The target is a cation efflux protein cytoplasmic domain-containing protein from Micrococcaceae.

Target sequence: METETIARAAQQAAQHSSEISDAEIRISGSAQHPVLYARYTLRVEARALDGMNLIRETLIPDLEQALGAQFVEKHISIDFLPKKAEPSNKITLSV

Starting binder sequence: SLVTVTFLNKGAYKDEPHREVLEAFKQMAAEAKARAEREDIAYTIVIEPRGNRLTMSYKQVPLNQ

In silico complex, binder last:
Amino acid sequence: METETIARAAQQAAQHSSEISDAEIRISGSAQHPVLYARYTLRVEARALDGMNLIRETLIPDLEQALGAQFVEKHISIDFLPKKAEPSNKITLSV
Amino acid sequence: SLVTVTFLNKGAYKDEPHREVLEAFKQMAAEAKARAEREDIAYTIVIEPRGNRLTMSYKQVPLNQ
């Protein structure tokens, strides 16, 4: 199975979860020295620990299983959704 | 030690979501250490905060280099 197909399937699997809103996965290197670049965006309303557990226990192992090899390098980036600046309550009417 | 872990920018972010991800990365580093002991594999692990992004990089290193 080609690495682009594996990466695309892994992106889709991550995005079906309730913990991860976006994923970008790229596999590079060679068959003997495969390298993972994975960026996951965690939903602010989910527990970050639950998202990280999914990545660690399921998503990355599934990538290695589909590849048939372990990555010799992994670059895992976690993005947080920026909270929209909430309207400032500096004009507090009743305190 | 077969595993070296480096935290770049030691002033780690105080925000709670960053702290939870950092703790998960520490657990992943602990798992890499256990694997290194079982399989005689050396790793270099770097954890780097960059704005709203936290990155963990694993590199397997050759022994005797």

All structures and effects described here are computed, by predicting each complex and assessing its interface, and none is measured.

The first mutant carries F25→Y, in the binder's helix, where phenylalanine packs against target M52 and I78. The change is predicted to weaken binding greatly, so the starting design remains the reference, the best design so far. No reliable docking emerges. The added hydroxyl is probably costly to bury between two nonpolar side chains.

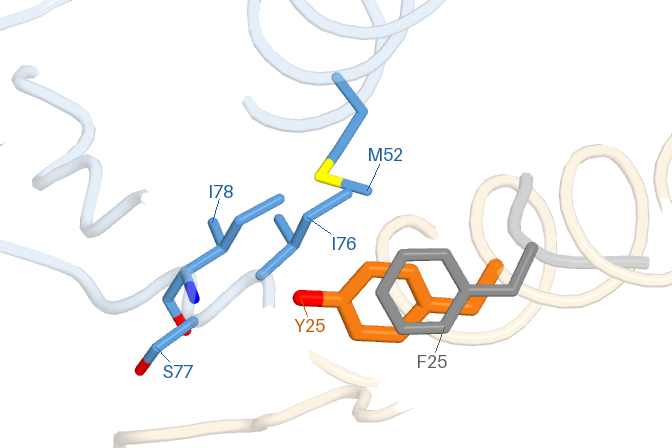
F25→Y beside target M52, I76, S77 and I78, with the old side chain gray, the new one orange and target residues blue. Each close-up shows one of several predicted models, with close polar atoms joined by dashes; the text goes by what most predictions agree on, which may be fewer bonds.

The next mutant combines E31→Q and R35→Y in the helix with S57→A in the binder's third strand. The original residues form a salt bridge with target R56 and hydrogen bonds with target Q70 and H75, respectively. Predicted affinity is sharply reduced, and the reference stands. The model cannot place this binder with confidence; disturbing three polar links together may be too much.

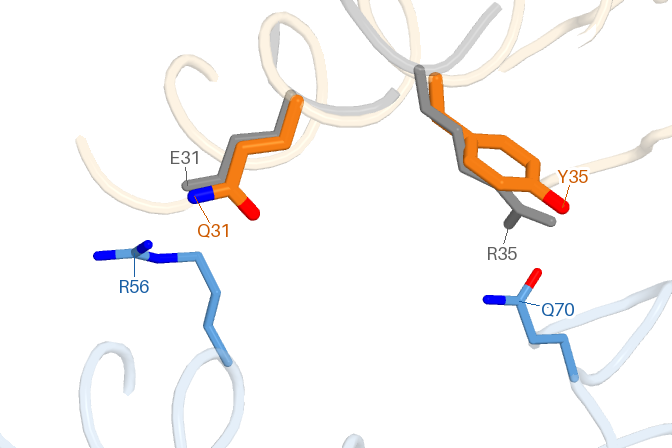
E31→Q and R35→Y with target R56 and Q70.

P17→L and F25→H alter helix residues that rest on target F80 and on M52 and I78, while L54→F alters a strand residue whose backbone pairs with target I78. This mutant behaves in the model as a poorer binder and is set aside. Its position is uncertain. A polar group at 25 is again a suspect, though the other changes may contribute.

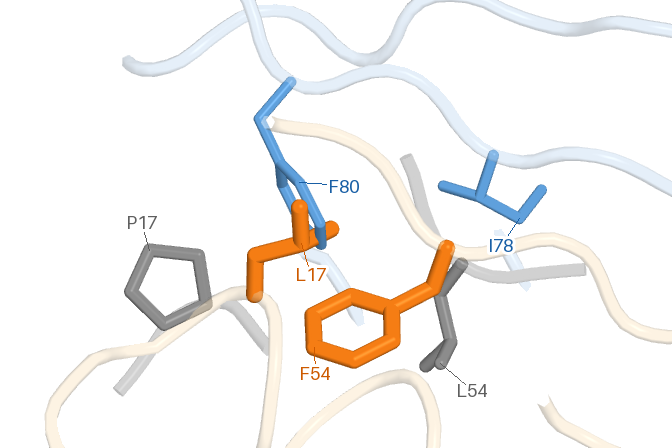
L54→F and P17→L with target I78 and F80.

H18→F replaces a helix histidine that lies against target F80. The change leaves predicted binding about as it is and is not kept. The binder shifts, F18 still meets F80, and binder F25 gains contact with target I76. Either ring appears to serve here.

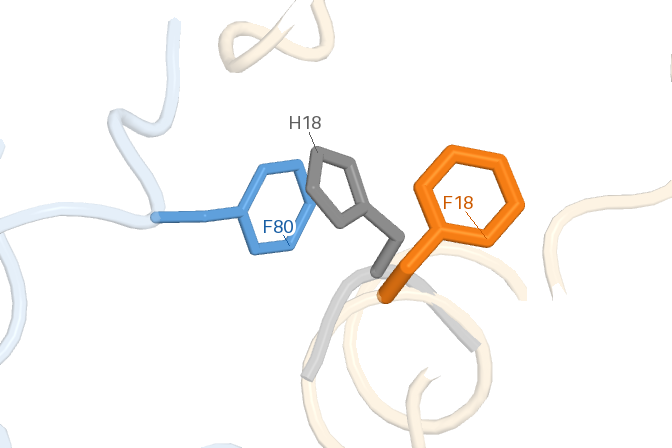
H18→F with target F80.

H18→L comes with A24→E, at a helix alanine that packs on target M52. Computed affinity falls, and both changes are dropped. There is no dependable structure to inspect, but losing the ring at 18 or pressing a charge against methionine could each be responsible.

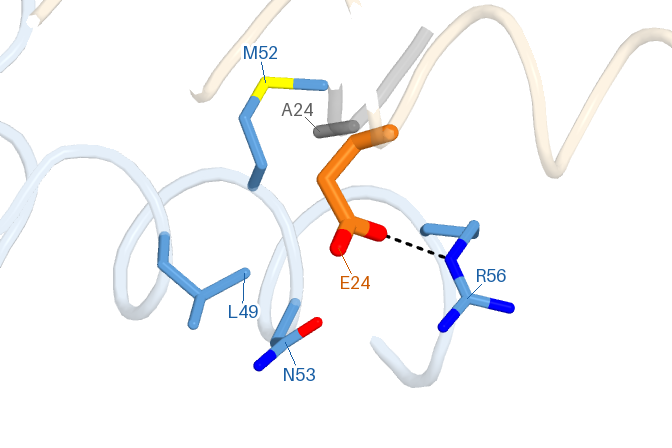
A24→E with target L49, M52, N53 and R56.

H18→W, V21→M and R53→Y are made together. H18 touches target F80, and V21 nestles among target M52, I78 and F80. On the strand, R53 contacts target S77 and forms a salt bridge with D79, close to the like-charged R39. The mutant is modelled as a severely compromised binder and is discarded. With no settled docking, helix crowding and loss of the salt bridge are only possible explanations.

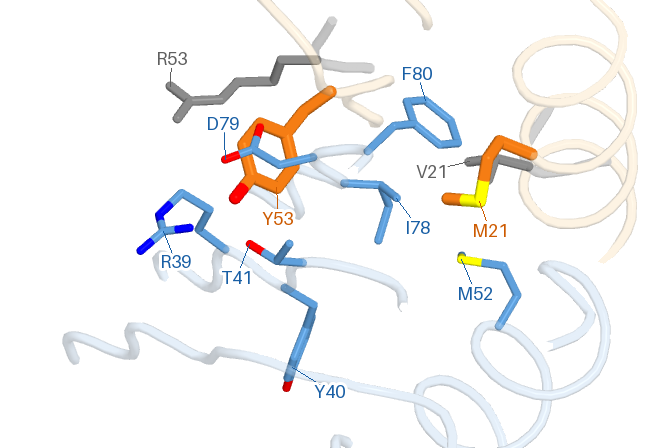
V21→M and R53→Y with target R39, M52, I78, D79 and F80.

Another mutant joins G11→K, in a loop with no steady target contact, to V21→A in the nonpolar cluster and L54→H opposite target I78. The changes are predicted to weaken binding, leaving the reference in place. The binding arrangement is unresolved. Alanine may leave a gap where valine reached three target side chains.

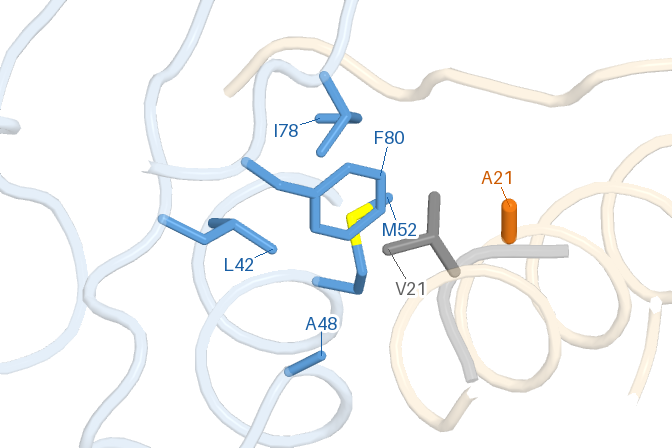
V21→A with target L42, A48, M52, I78 and F80.

L54→H is now made alone, at the leucine whose backbone bonds to target I78. Predicted affinity is greatly improved, and this mutant becomes the reference. The binder's strand slides two residues along the target's: H54 pairs with target F80 and packs on P82, M56 pairs with I78, and T55 hydrogen-bonds to D79. Binder N52 loses its backbone bond, and R53 leaves the repelling target R39. These rearrangements may explain the gain, and the previous loss evidently involves G11→K, V21→A or both.

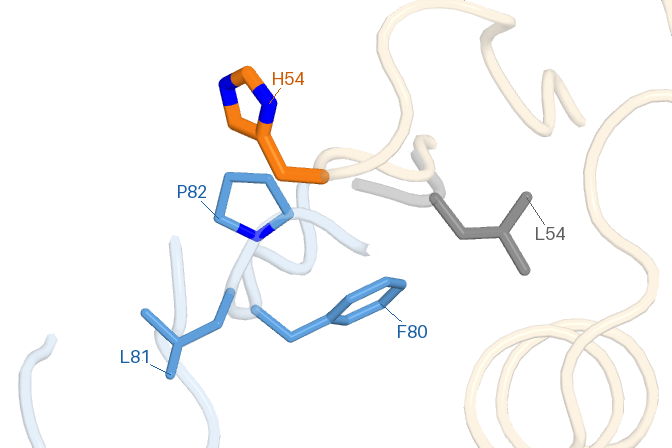
L54→H with target F80, L81 and P82.

P17→A and S57→T change residues that now only graze the target, at A48 and at I76 and S77, respectively. The mutant behaves computationally much like the reference, which is retained. A17 packs on target F80, while T57 still makes little contact. Binder F25 gains target I76 as Q60 loses its packing on K74, perhaps an even exchange.

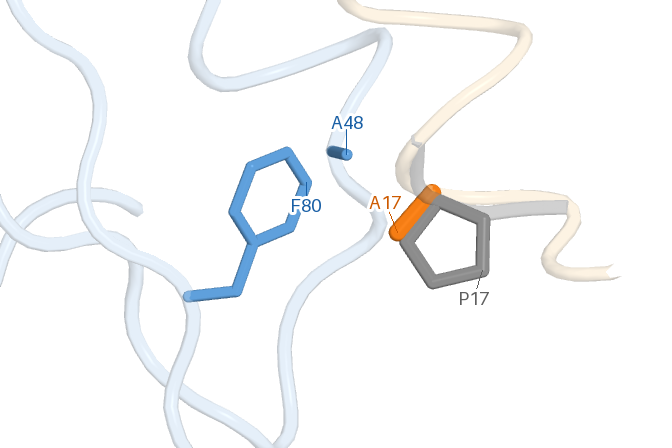
P17→A with target A48 and F80.

S57→T returns alongside E31→D, at the salt bridge to target R56, and Y58→Q, at a strand tyrosine that pairs with and packs on target I76. Together they strengthen predicted binding, and all three enter the reference. D31 keeps the bridge. The strand returns to its original alignment, with T57 against target H75, Q58 paired with K74 and N52 again bonded to F80. No single change can be credited, but an acid shorter than glutamate clearly can reach R56 in the model.

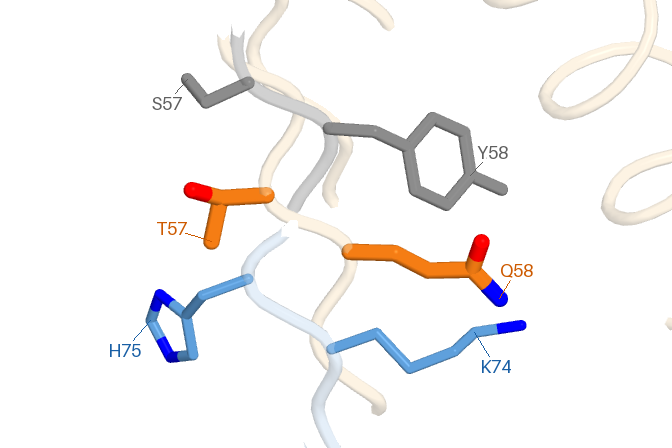
Y58→Q and S57→T with target K74 and H75.

R35→K, Q58→F and Q60→E follow. R35 hydrogen-bonds to and packs on target Q70, while the backbones of Q58 and Q60 pair with target K74 and V72. Modelled affinity is reduced, so none is kept. K35 retains the hydrogen bond without the packing. The strand slides again, placing F58 on target I76 and E60 in a salt bridge with K74. An aromatic residue at 58 may encourage this shift, but the new contacts do not explain the loss.

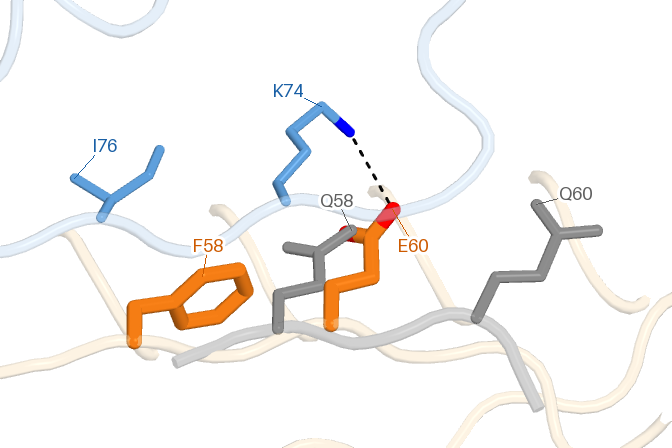
Q58→F and Q60→E with target K74 and I76.

H54→Y changes a residue that now pairs with target I78 and packs on F80. The mutant is predicted to be a weaker binder, and histidine stays. Tyrosine preserves both contacts, but binder T55 loses its packing on target S77. The larger ring may nudge the strand out of place.

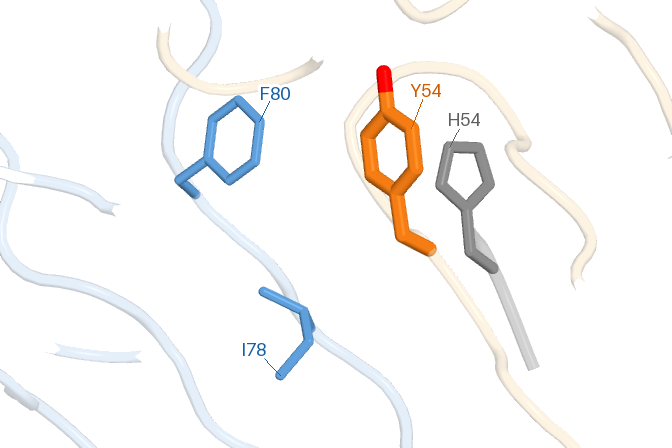
H54→Y with target I78 and F80.

N52→Y and R53→Y replace the loop residue whose backbone bonds to target F80 and the arginine that bridges to target D79. The pair weakens computed binding and is not adopted. Y52 only brushes the target, Y53 lies against D79 without a charge to match it, and H54 loses contact with F80. Relief from target R39 apparently does not make up for these losses.

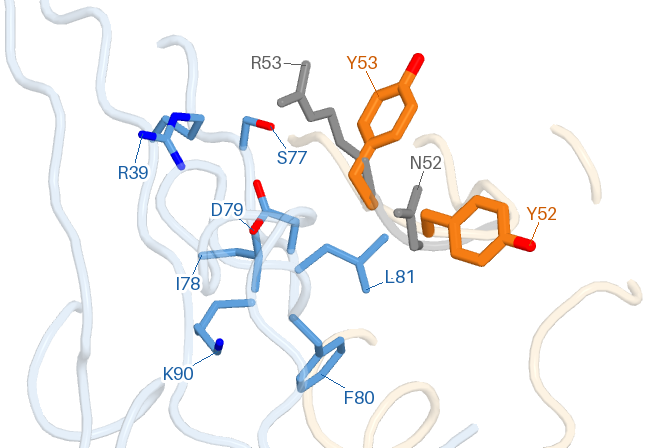
R53→Y and N52→Y with target R39, I78, D79 and F80.

E20→L is paired with M56→V. In the helix, E20 forms a salt bridge with target R47, packs on A48 and L49, and hydrogen-bonds to their backbone; M56 pairs with target I76. Predicted affinity drops steeply, and the reference holds. V56 keeps its pairing and adds packing, and P17 reaches target E45, but L20 scarcely touches the target. The missing carboxylate is the likelier cause, since it suits both the arginine and the backbone NH groups at the start of a target helix.

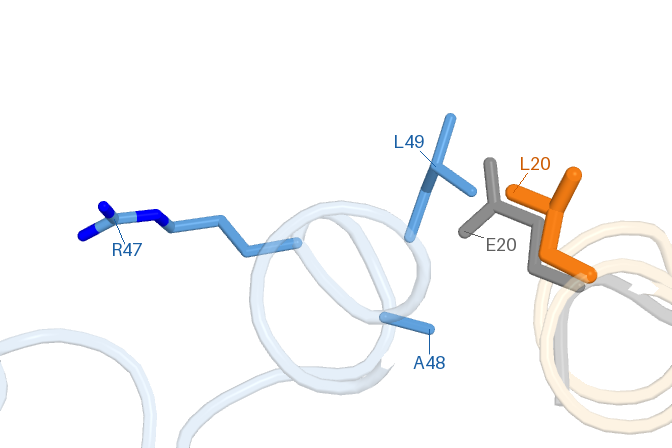
E20→L with target R47, A48 and L49.

E20→I changes the same glutamate, this time with M28→G, at a helix methionine lying against target R56. The model makes this a far poorer binder, and it too is dropped. I20 packs on target A48 and L49 but offers no polar bonds, G28 hardly reaches R56, and binder N52 and H54 lose contacts with target F80. Packing at 20 seems insufficient, although glycine may also destabilize the helix.

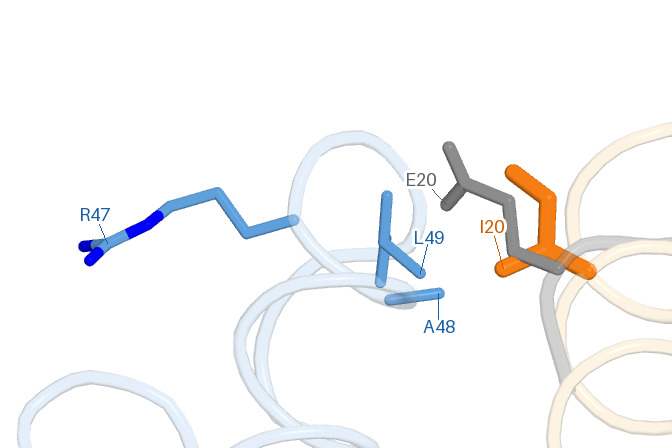
E20→I with target R47, A48 and L49.

M56→N, T57→L and K59→G alter strand residues that meet target I76, H75 and E73, respectively. They are predicted to weaken binding severely and are not carried forward. No trustworthy complex results. Asparagine and glycine are both poor strand formers, which could undermine the backbone pairing.

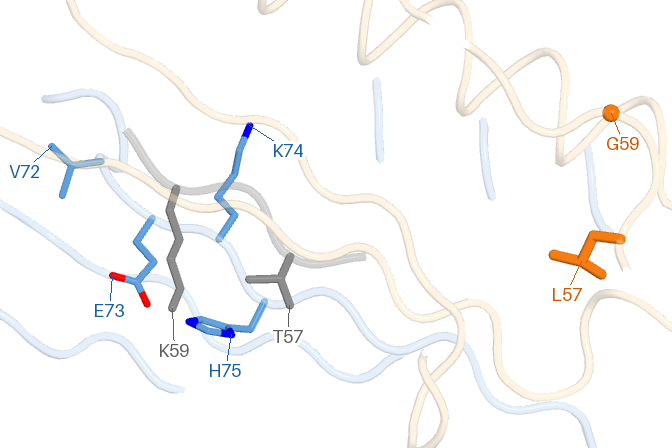
T57→L and K59→G with target V72, E73, K74 and H75.

K59→A shortens only the lysine that packs on target E73. Computed affinity is reduced, so lysine stays. Alanine still touches E73, and binder T57 gains a hydrogen bond to target H75. The long, positive side chain probably complements the glutamate better, even without a defined salt bridge.

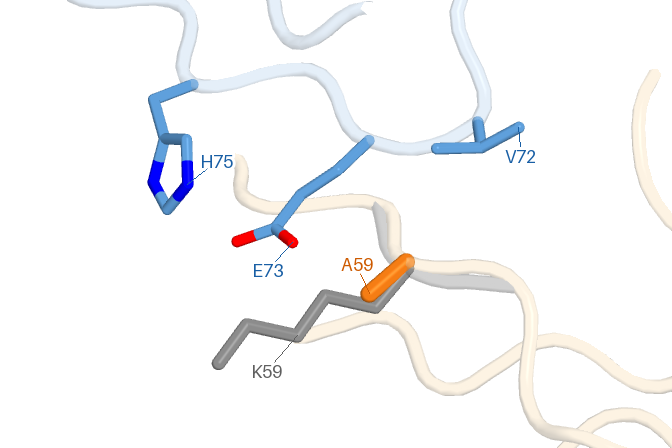
K59→A with target V72, E73 and H75.

P49→L changes a residue in the binder's second strand with no steady target contact, and T57→V changes the threonine against target H75. The mutant behaves as an improved binder in the prediction and becomes the reference. L49 stays clear of the target and V57 still packs on H75, while R53 and H54 lose packing on target S77 and F80. These contacts do not explain the gain. Both new residues suit strands and may steady the fold, but their effects cannot be separated.

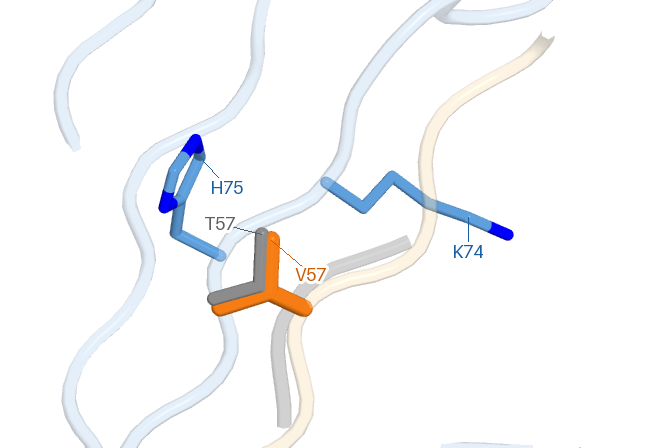
T57→V with target K74 and H75.

This mutant is the best design overall, with a confidently modelled interface and far better predicted binding than the start. It carries E31→D, P49→L, L54→H, S57→V and Y58→Q.

Final sequence: SLVTVTFLNKGAYKDEPHREVLEAFKQMAADAKARAEREDIAYTIVIELRGNRHTMVQKQVPLNQ

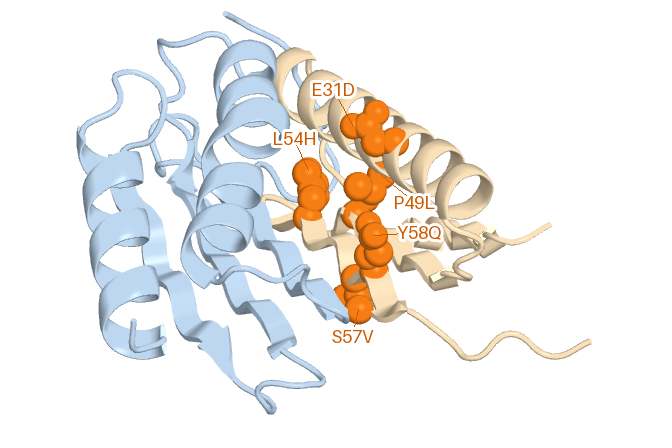
The final complex, with the target pale blue, the binder pale orange and the side chains that differ from the start as orange spheres.

The predictions favor a binder that lays a strand along target V72 to F80, paired through the backbone at binder positions 54, 56, 58 and 60. Histidine is preferred over leucine or tyrosine at 54, and lysine over alanine at 59. Valine at 57, glutamine at 58 and an arginine at 53 facing target D79 belong to the best combination, though none is tested alone.

Beside the strand, the favored helix covers target M52, I78 and F80 with nonpolar V21, A24 and F25, plus histidine or phenylalanine at 18. Polar partners flank this patch: glutamate at 20 for the target's R47 to L49 region, an acid at 31 for R56, and arginine at 35 for Q70. The predictions argue most directly against a hydroxyl on the ring at 25. From combined changes, they also caution against resizing V21, making position 20 nonpolar, and putting glycine in the contacting helix or strand.